Interviewer: The target is a 3-beta hydroxysteroid dehydrogenase from Rhodospirillales, possibly just one domain of it: MVAIQEHFGGLHVLVNGAGIELVRKIEDTSLADFRKVMAVNLDGVFLGIKYAIPAMRDTQQSMGGGSIINISSVAGIQGHMRQIAYAGSKGGVRLMTKAAAAEAAQYGYNVRINSVHPGTIETPMVQGMIAHRDEEGQKAALEKIRQMHPIGRLGQPIDIANAILFLASDASSFMTGSEVIVDGGMTATG

The starting design is a 65-residue minibinder: MTFNEAIVEAVKIVQKRGFKLPMLVAPTHEGGVDFNYFEGDKETVIKVNDLSLKDEAFEEVAKHL

This is the structural model for those sequences.
């Protein structure tokens, strides 16, 4: 049960960051696991949009109005093996963004809706997964991951933050239904 | 999972860079739906118990926005 005692000060920006991964051969992906990925990654974003739009309209806003930022993935743009559920969900987020943006514009809601498509982001979990290797093994694994990004490095939370700030601000006031790819060039050369 | 944590961290960076308008982050994970609400310098974490990807969870948060 949600216990919410406060009244908040409205809503100007929503970041729909929902995401769980599933790495699994197609034949080994149960319908139950497939549906779990969709429920988190796709339904979660849909519900966020559904309830954010009226909240944003109810909030007095300066020029620029509301901004909804849906976190998709490079997996929503390019196919990779063993990602059928994940890719389906992130591809769905990609196109739902466009549908929601078109509708918000048509009805004059003053809400822009865009997607962000990250590549591999360096996180404590990635570092922890390789920590059991010796020093040379860790260096080799990180170098292989780094080489997947033509820019020559993994992404960091700051790289996503820059995209979020841009899409949250009036600097992106003419952008709706757009895709902002933040992947160090990964999808540009594939 | 660490990807959802990276998104929350990214929004904290946005906050620290002076973005002050009300912002909601809706990270979802296997054990439920967490919302992080940012306004001015304040962050409020709203935890929805269990896997509750339903209208009711999102509708309840929306009533307080």
């Amino acid at each position: 049960m949600v216990a919410i005692q406060e009244h908040f000060g409205g809503l100007h920006v929503l970041v729909n960051g929902a995401g769980i991964e599933l790495v699994r051969k197609i034949e080994d992906t149960s319908l139950a696991d497939f549906r779990k990925v969709m429920a988190v990654n796709l339904d979660g974003v849909f519900l966020g949009i559904k309830y954010a739009i009226p909240a944003m309209r109810d909030t007095q806003q300066s020029m620029g109005g509301g901004s909804i930022i849906n976190i998709s993935s490079v997996a929503g743009i390019q196919g990779h093996m063993r990602q059928i559920a994940y890719a389906g969900s992130k591809g769905g987020v990609r196109l739902m963004t466009k549908a929601a943006a078109a509708e918000a514009a048509q009805y004059g809601y003053n809400v822009r809706i865009n997607s962000v498509h990250p590549g591999t982001i360096e996180t404590p979990m990635v570092q922890g997964m390789i920590a059991h290797r010796d020093e040379e093994g860790q260096k080799a694994a990180l170098e292989k991951i780094r080489q997947m990004h033509p820019i020559g490095r993994l992404g960091q939370p700051i790289d996503i933050a820059n995209a979020i700030l841009f899409l949250a601000s009036d600097a992106s006031s003419f952008m709706t239904g757009s895709e902002v790819i933040v992947d160090g060039g990964m999808t540009a050369t594939g | 999972m660490t990807f959802n944590e990276a998104i929350v961290e990214a929004v904290k960076i946005v906050q620290k860079r002076g973005f002050k308008l009300p912002m909601l982050v809706a990270p979802t994970h296997e054990g439920g739906v967490d919302f992080n609400y940012f306004e001015g310098d304040k962050e409020t974490v709203i935890k929805v118990n269990d896997l509750s990807l339903k209208d009711e969870a999102f509708e309840e948060v929306a009533k307080h926005l």

Where do they meet?

Designer: The binder's first helix lies against a largely nonpolar target surface that includes Ile71 and Pro157 to Leu165. Binder residues 22 to 26 pair, backbone to backbone, with target His12 to Val15. The binder's other strands cover target Ile4 and Phe8, and its second helix meets target Leu47 and Tyr51. All structures and outcomes here are computed, with binding judged from predicted complexes rather than measured.

Interviewer: What happens when the binder takes Ile7 to Lys and Asn49 to Asp?

Designer: That candidate ranks far worse, and no reliable pose emerges. In the parent sequence, Ile7 rests on target Ile71 and Asn49 hydrogen-bonds to the backbone of target Met1. Burying a charge against isoleucine could be costly, but the two changes cannot be separated.

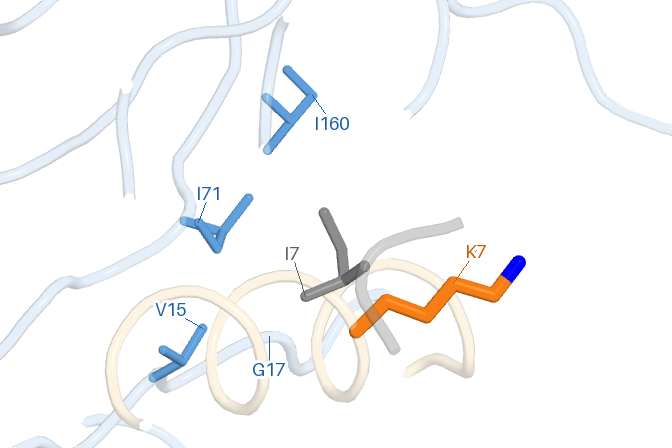
Ile7 to Lys, overlaid on the earlier pose near target Ile71 and Ile160, with the old side chain gray, the new one orange and target residues blue. Here and below, any dashes link polar atoms that lie close in one sampled model; the text goes by what most predictions agree on, which may be fewer bonds.

Interviewer: What about Leu21 to Lys?

Designer: Predicted affinity is much lower. Leu21, in a loop, lies against target His12, whereas the lysine hydrogen-bonds to the backbone of target Gly9. The pose shifts, and binder Pro22 loses its backbone bond to His12. Disturbing the start of the strand pairing may explain the drop.

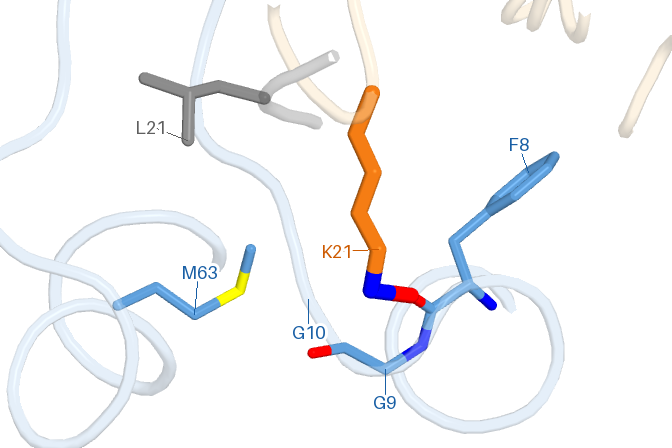
Leu21 to Lys near target Gly9 and Gly10, with the old binder overlaid on the new pose.

Interviewer: And Phe3 to Met with Glu39 to Asp?

Designer: This pair outperforms the starting design in silico and becomes the parent sequence. In the first helix, Phe3 contacts target Ile71 and Pro118, while Met3 reaches Ala18 and Ile121 instead. Position 39 only grazes target Gly9 either way. Flexible, nonpolar methionine may fit this patch more easily, though neither change is tested alone.

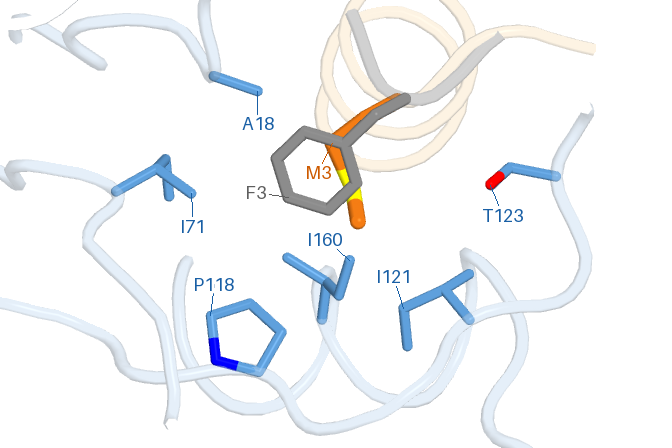
Phe3 to Met among target Ala18, Ile71, Pro118 and Ile121.

Interviewer: How does Val61 to Ile fare?

Designer: It ranks far lower. Val61, in the second helix, sits against target Ile4; isoleucine loses that contact and merely brushes target Phe8. Both are nonpolar and branched, so the space may simply be too tight for an extra carbon.

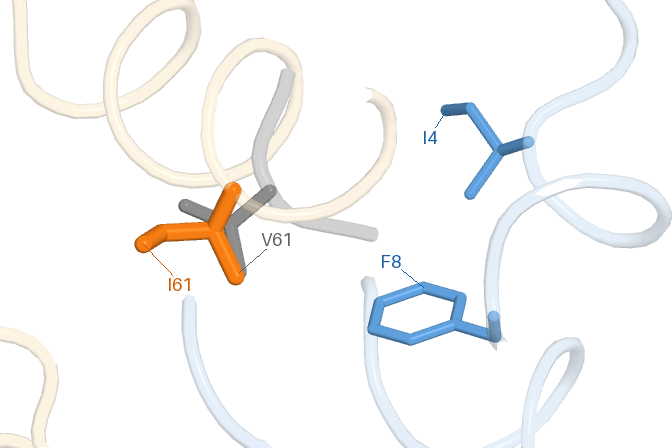
Val61 to Ile beside target Ile4 and Phe8.

Interviewer: What do Met23 to Tyr and Lys63 to Asn do?

Designer: They are predicted to impair binding severely, leaving no trustworthy pose. Met23 lies in the pairing strand against target Val13, while binder Lys63 has no stable partner. A rigid ring crowding the strands is a plausible cause, but the asparagine could contribute.

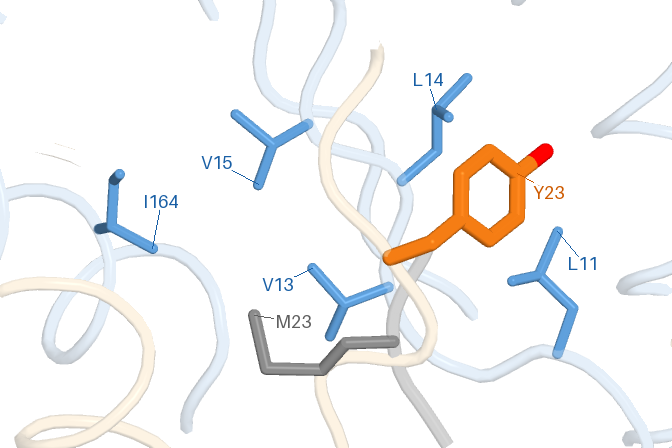
Met23 to Tyr, overlaid on the earlier pose near target Leu11, Val13 and Val15.

Interviewer: Suppose the second helix takes Glu59 to Lys and His64 to Lys.

Designer: The ranking is essentially unchanged, so the parent sequence stays. Lys59 leans on target Tyr51 as glutamate does. Lys64 gives up histidine's hydrogen bond to the backbone of target Glu6, but keeps the packing on Ile4 and Phe8 and the backbone bond to Phe8. Lysine's long hydrocarbon stem may be an adequate substitute at both sites.

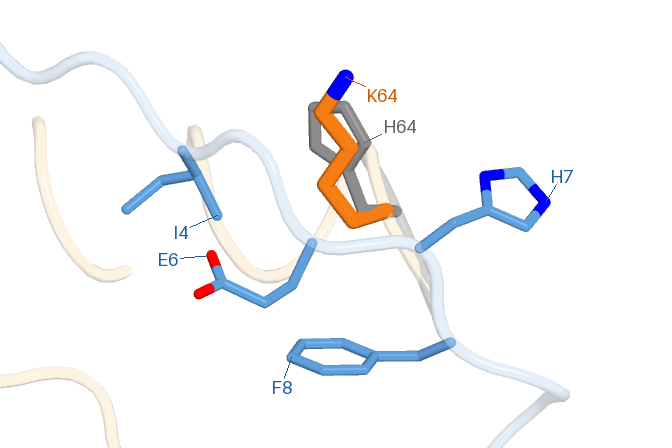
His64 to Lys beside target Ile4, Glu6 and Phe8.

Interviewer: What does Leu21 to Lys do now that the parent sequence has Met3 and Asp39?

Designer: It ranks about level and is not kept. This time the lysine stays against target His12, as leucine does, and binder Glu56 picks up target Met1. The same change evidently can behave differently in another sequence background.

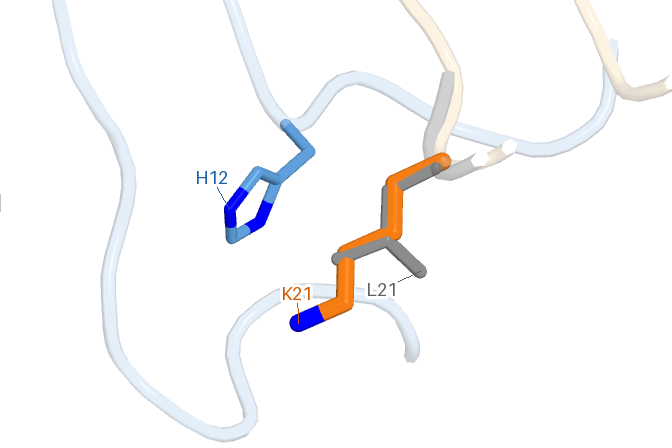
Leu21 to Lys next to target His12.

Interviewer: And Tyr37 to Ser?

Designer: The candidate underperforms badly in silico. From the second strand, Tyr37 covers target Phe8 and hydrogen-bonds to the backbone of Gly9 and Gly10. Serine hardly reaches Phe8, and binder Thr44 and Ile46 lose their hold on that ring too. Serine has a hydroxyl, but apparently lacks the bulk and reach to organize this cluster.

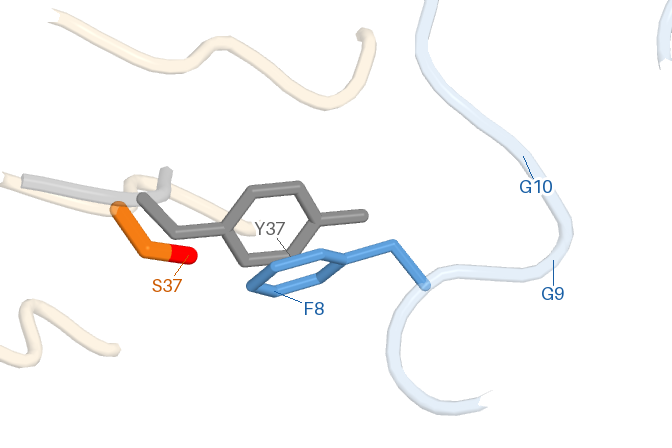
Tyr37 to Ser beside target Phe8, Gly9 and Gly10.

Interviewer: How about Leu24 to Phe?

Designer: Predicted affinity is far lower. Phenylalanine still contacts target Leu14, but the backbone bonds that Leu24 makes to target Val13 and Val15 disappear. Binder Tyr37 also loses its bond to target Gly9. The larger ring probably pushes the paired strands apart.

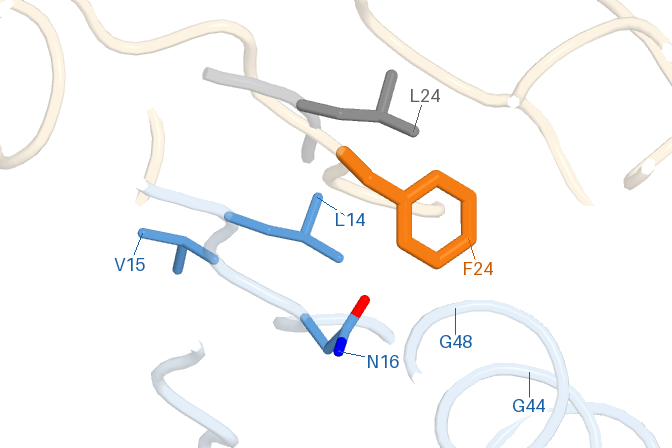
Leu24 to Phe near target Leu14 and Val15, with the old binder overlaid on the new pose.

Interviewer: What comes of Ala57 to His?

Designer: It ranks much worse. Ala57, in the second helix, only skims target Val2, and histidine finds no lasting partner. Elsewhere, binder Ile46 loses target Ile4 and binder Lys54 loses target Asp43. A little-used position need not have spare room, and the ring may unsettle the surrounding packing.

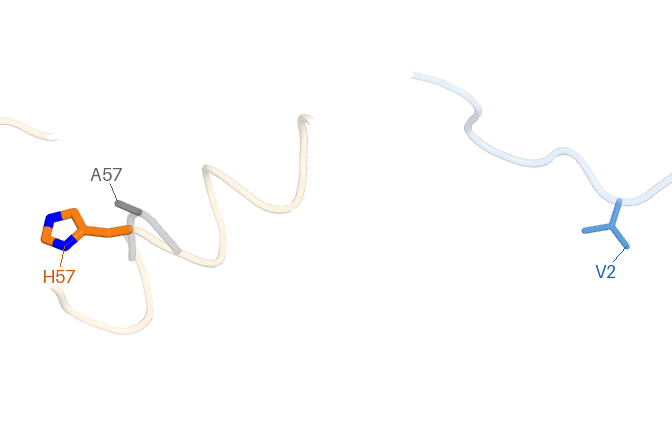
Ala57 to His near target Val2.

Interviewer: And Lys42 to His together with Glu59 to Trp?

Designer: These are predicted to impair binding greatly. Lys42, in the third strand, has slight contact with target Glu6, which histidine loses. Trp59 still lies on target Tyr51, but the pose moves, breaking bonds from binder Pro22 to target His12 and from binder Tyr37 to target Gly9. Tryptophan's bulk might drive that shift, though either change could be responsible.

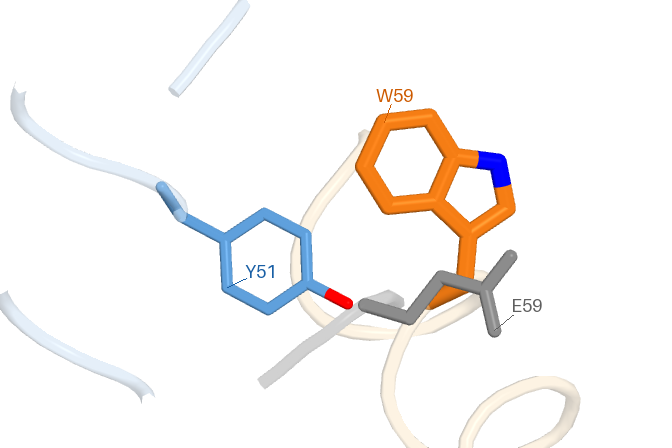
Glu59 to Trp beside target Tyr51, with the old binder overlaid on the new pose.

Interviewer: What about Pro22 to Ala?

Designer: That ranks far below the parent sequence. Pro22 nestles against target Gly10 and Met63 and makes backbone bonds to His12 and Val13. Alanine retains only packing on Val13, and binder Leu24 loses its bond to that residue. Proline's constrained backbone likely sets up the entry into the strand.

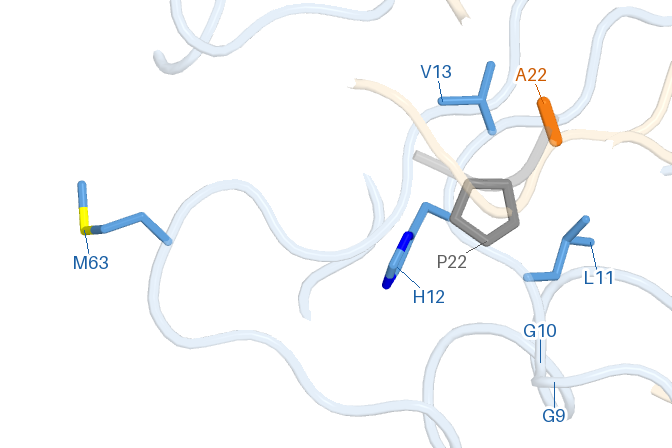
Pro22 to Ala near target Gly10, His12, Val13 and Met63.

Interviewer: And Leu21 to Ala?

Designer: Predicted affinity is lower. Alanine still touches target His12, presumably covering less of it. Farther away, binder Leu51 loses target Val40 and binder Lys54 loses target Asp43 and Leu47, while other contacts form. The local contacts alone do not explain the result.

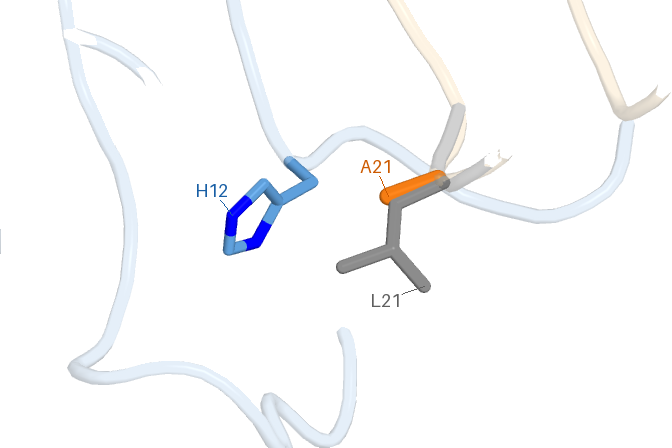
Leu21 to Ala next to target His12.

Interviewer: How do Glu9 to Met and Leu53 to Met compare?

Designer: Together they underperform in silico. Met9, in the first helix, rests on target Pro157 just as glutamate does, and loop position 53 loses its faint contact with target Met1. Binder Lys54 and Asp55 also give up contacts with target Asp43 and Tyr51, respectively. Neither methionine finds a new partner, and the loss cannot be assigned to one.

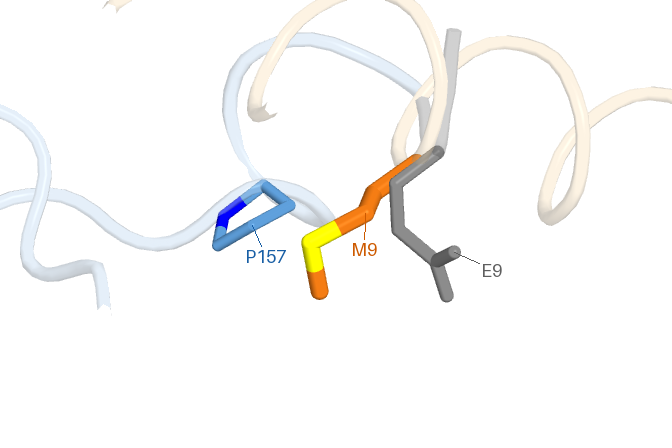
Glu9 to Met beside target Pro157.

Interviewer: What does Met23 to Phe do by itself?

Designer: It ranks much lower. The side chain trades target Val13 for Leu14, and binder Thr28 and Leu51 both come away from target Val40. Taken with the tyrosine candidate, this suggests that the position suits a slim, flexible chain better than an aromatic ring.

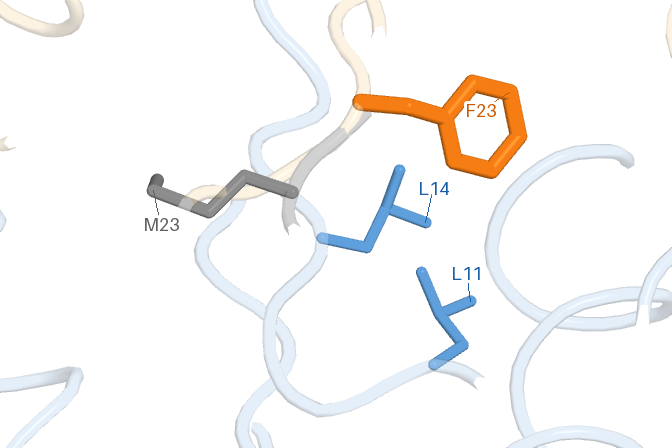
Met23 to Phe near target Leu11 and Leu14, with the old binder overlaid on the new pose.

Interviewer: And Pro27 to Leu?

Designer: It is predicted to improve binding and is carried forward. Either residue makes only glancing contact with target Gly17. However, binder Ala26 gains a backbone bond to Gly17, and binder Glu30 reaches target Ile20. Removing proline's constraint may let the strand pairing run farther.

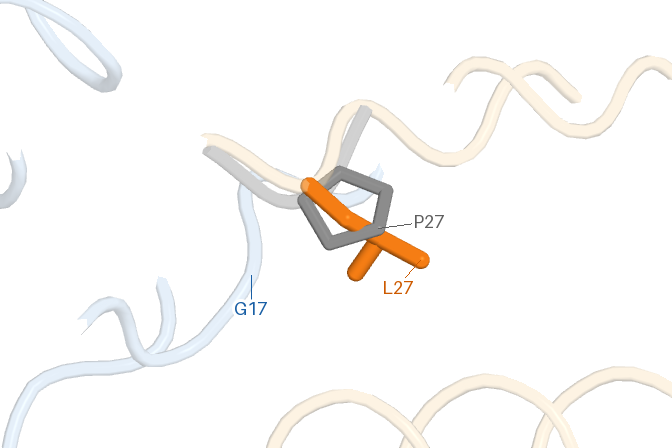
Pro27 to Leu near target Gly17.

Interviewer: What happens with Gln15 to Arg and Leu21 to Lys on that parent sequence?

Designer: The candidate ranks higher, and both changes are kept. Neither residue at position 15, in the first helix, holds a steady target contact. Lys21 stays on target His12 and adds a hydrogen bond to the backbone of Met63, while binder Phe19 also gains His12. The new bond may help, but lysine alone gives no gain in earlier backgrounds, so Arg15 or Leu27 may matter too.

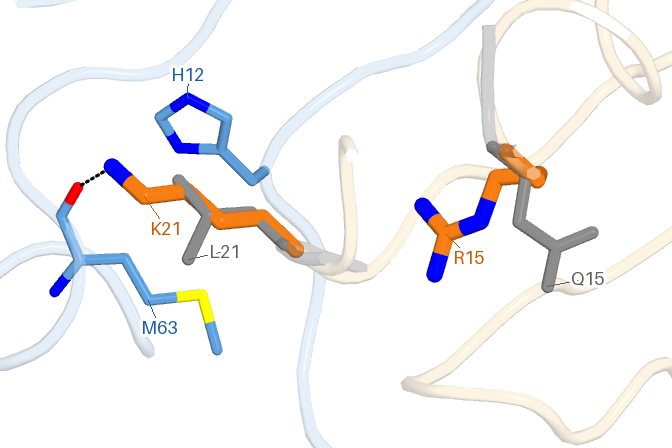
Leu21 to Lys and Gln15 to Arg, shown with target His12 and Met63.

Interviewer: How about Ala57 to Arg with Glu60 to Arg?

Designer: Predicted affinity is sharply lower. Arg57 swaps a light touch on target Met1 for equally light ones on Ala39 and Leu47, and Arg60 loses glutamate's packing on that Met1. Binder Lys54 also loses its salt bridge to target Asp43. Crowding at 57 would fit the histidine result, though added positive charge or the change at 60 could also be responsible.

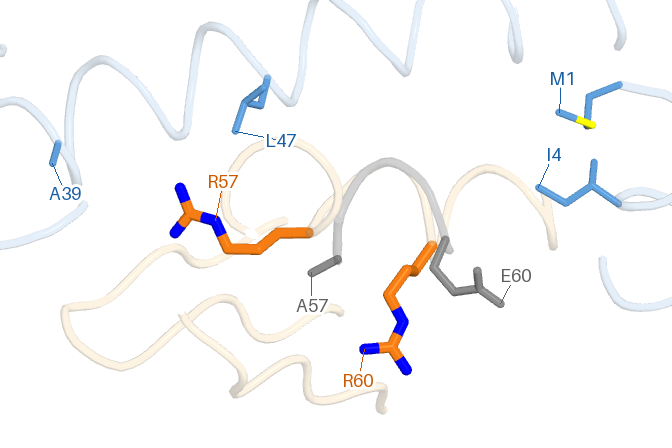
Ala57 to Arg and Glu60 to Arg near target Met1, Ala39 and Leu47.

Interviewer: Which design comes out best overall?

Designer: The one carrying Phe3 to Met, Gln15 to Arg, Leu21 to Lys, Pro27 to Leu and Glu39 to Asp. It ranks far better than the start, with a confidently predicted interface: MTMNEAIVEAVKIVRKRGFKKPMLVALTHEGGVDFNYFDGDKETVIKVNDLSLKDEAFEEVAKHL

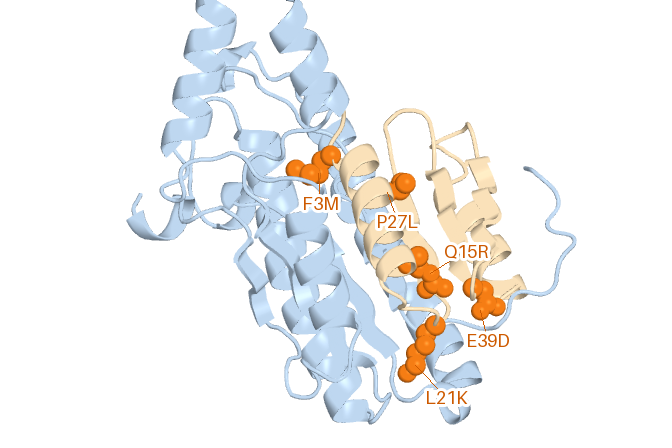
The whole final complex, with the target pale blue, the binder pale orange and side chains that differ from the start as orange spheres.

Interviewer: So what does this target want from a binder?

Designer: The predictions favor intact backbone pairing along target His12 to Gly17. On the binder, that means proline at 22, nonaromatic hydrophobic residues at 23 and 24, and leucine over proline at 27. Position 21 seems to suit a longer side chain that stays on target His12, with lysine's value depending on context.

Around that strand, they favor close nonpolar packing. Binder Met3, Ile7, Ala10, Ile13, Val14 and Phe19 cover the target surface from Ala18 and Ile121 to Leu165. Binder Tyr37, supported by Thr44 and Ile46, holds target Phe8 and the neighboring backbone. Binder Phe58 lies on target Leu47 and Tyr51, near the salt bridge from binder Lys54 to target Asp43. Several of these roles rest on modelled contacts alone.

The predictions argue against rings at binder positions 23 and 24, enlarging Ala57 or Val61, shrinking Tyr37 and, less certainly, a charge at 7. Even a similar side chain can carry a large predicted cost when it disturbs the backbone bonds or packing around it.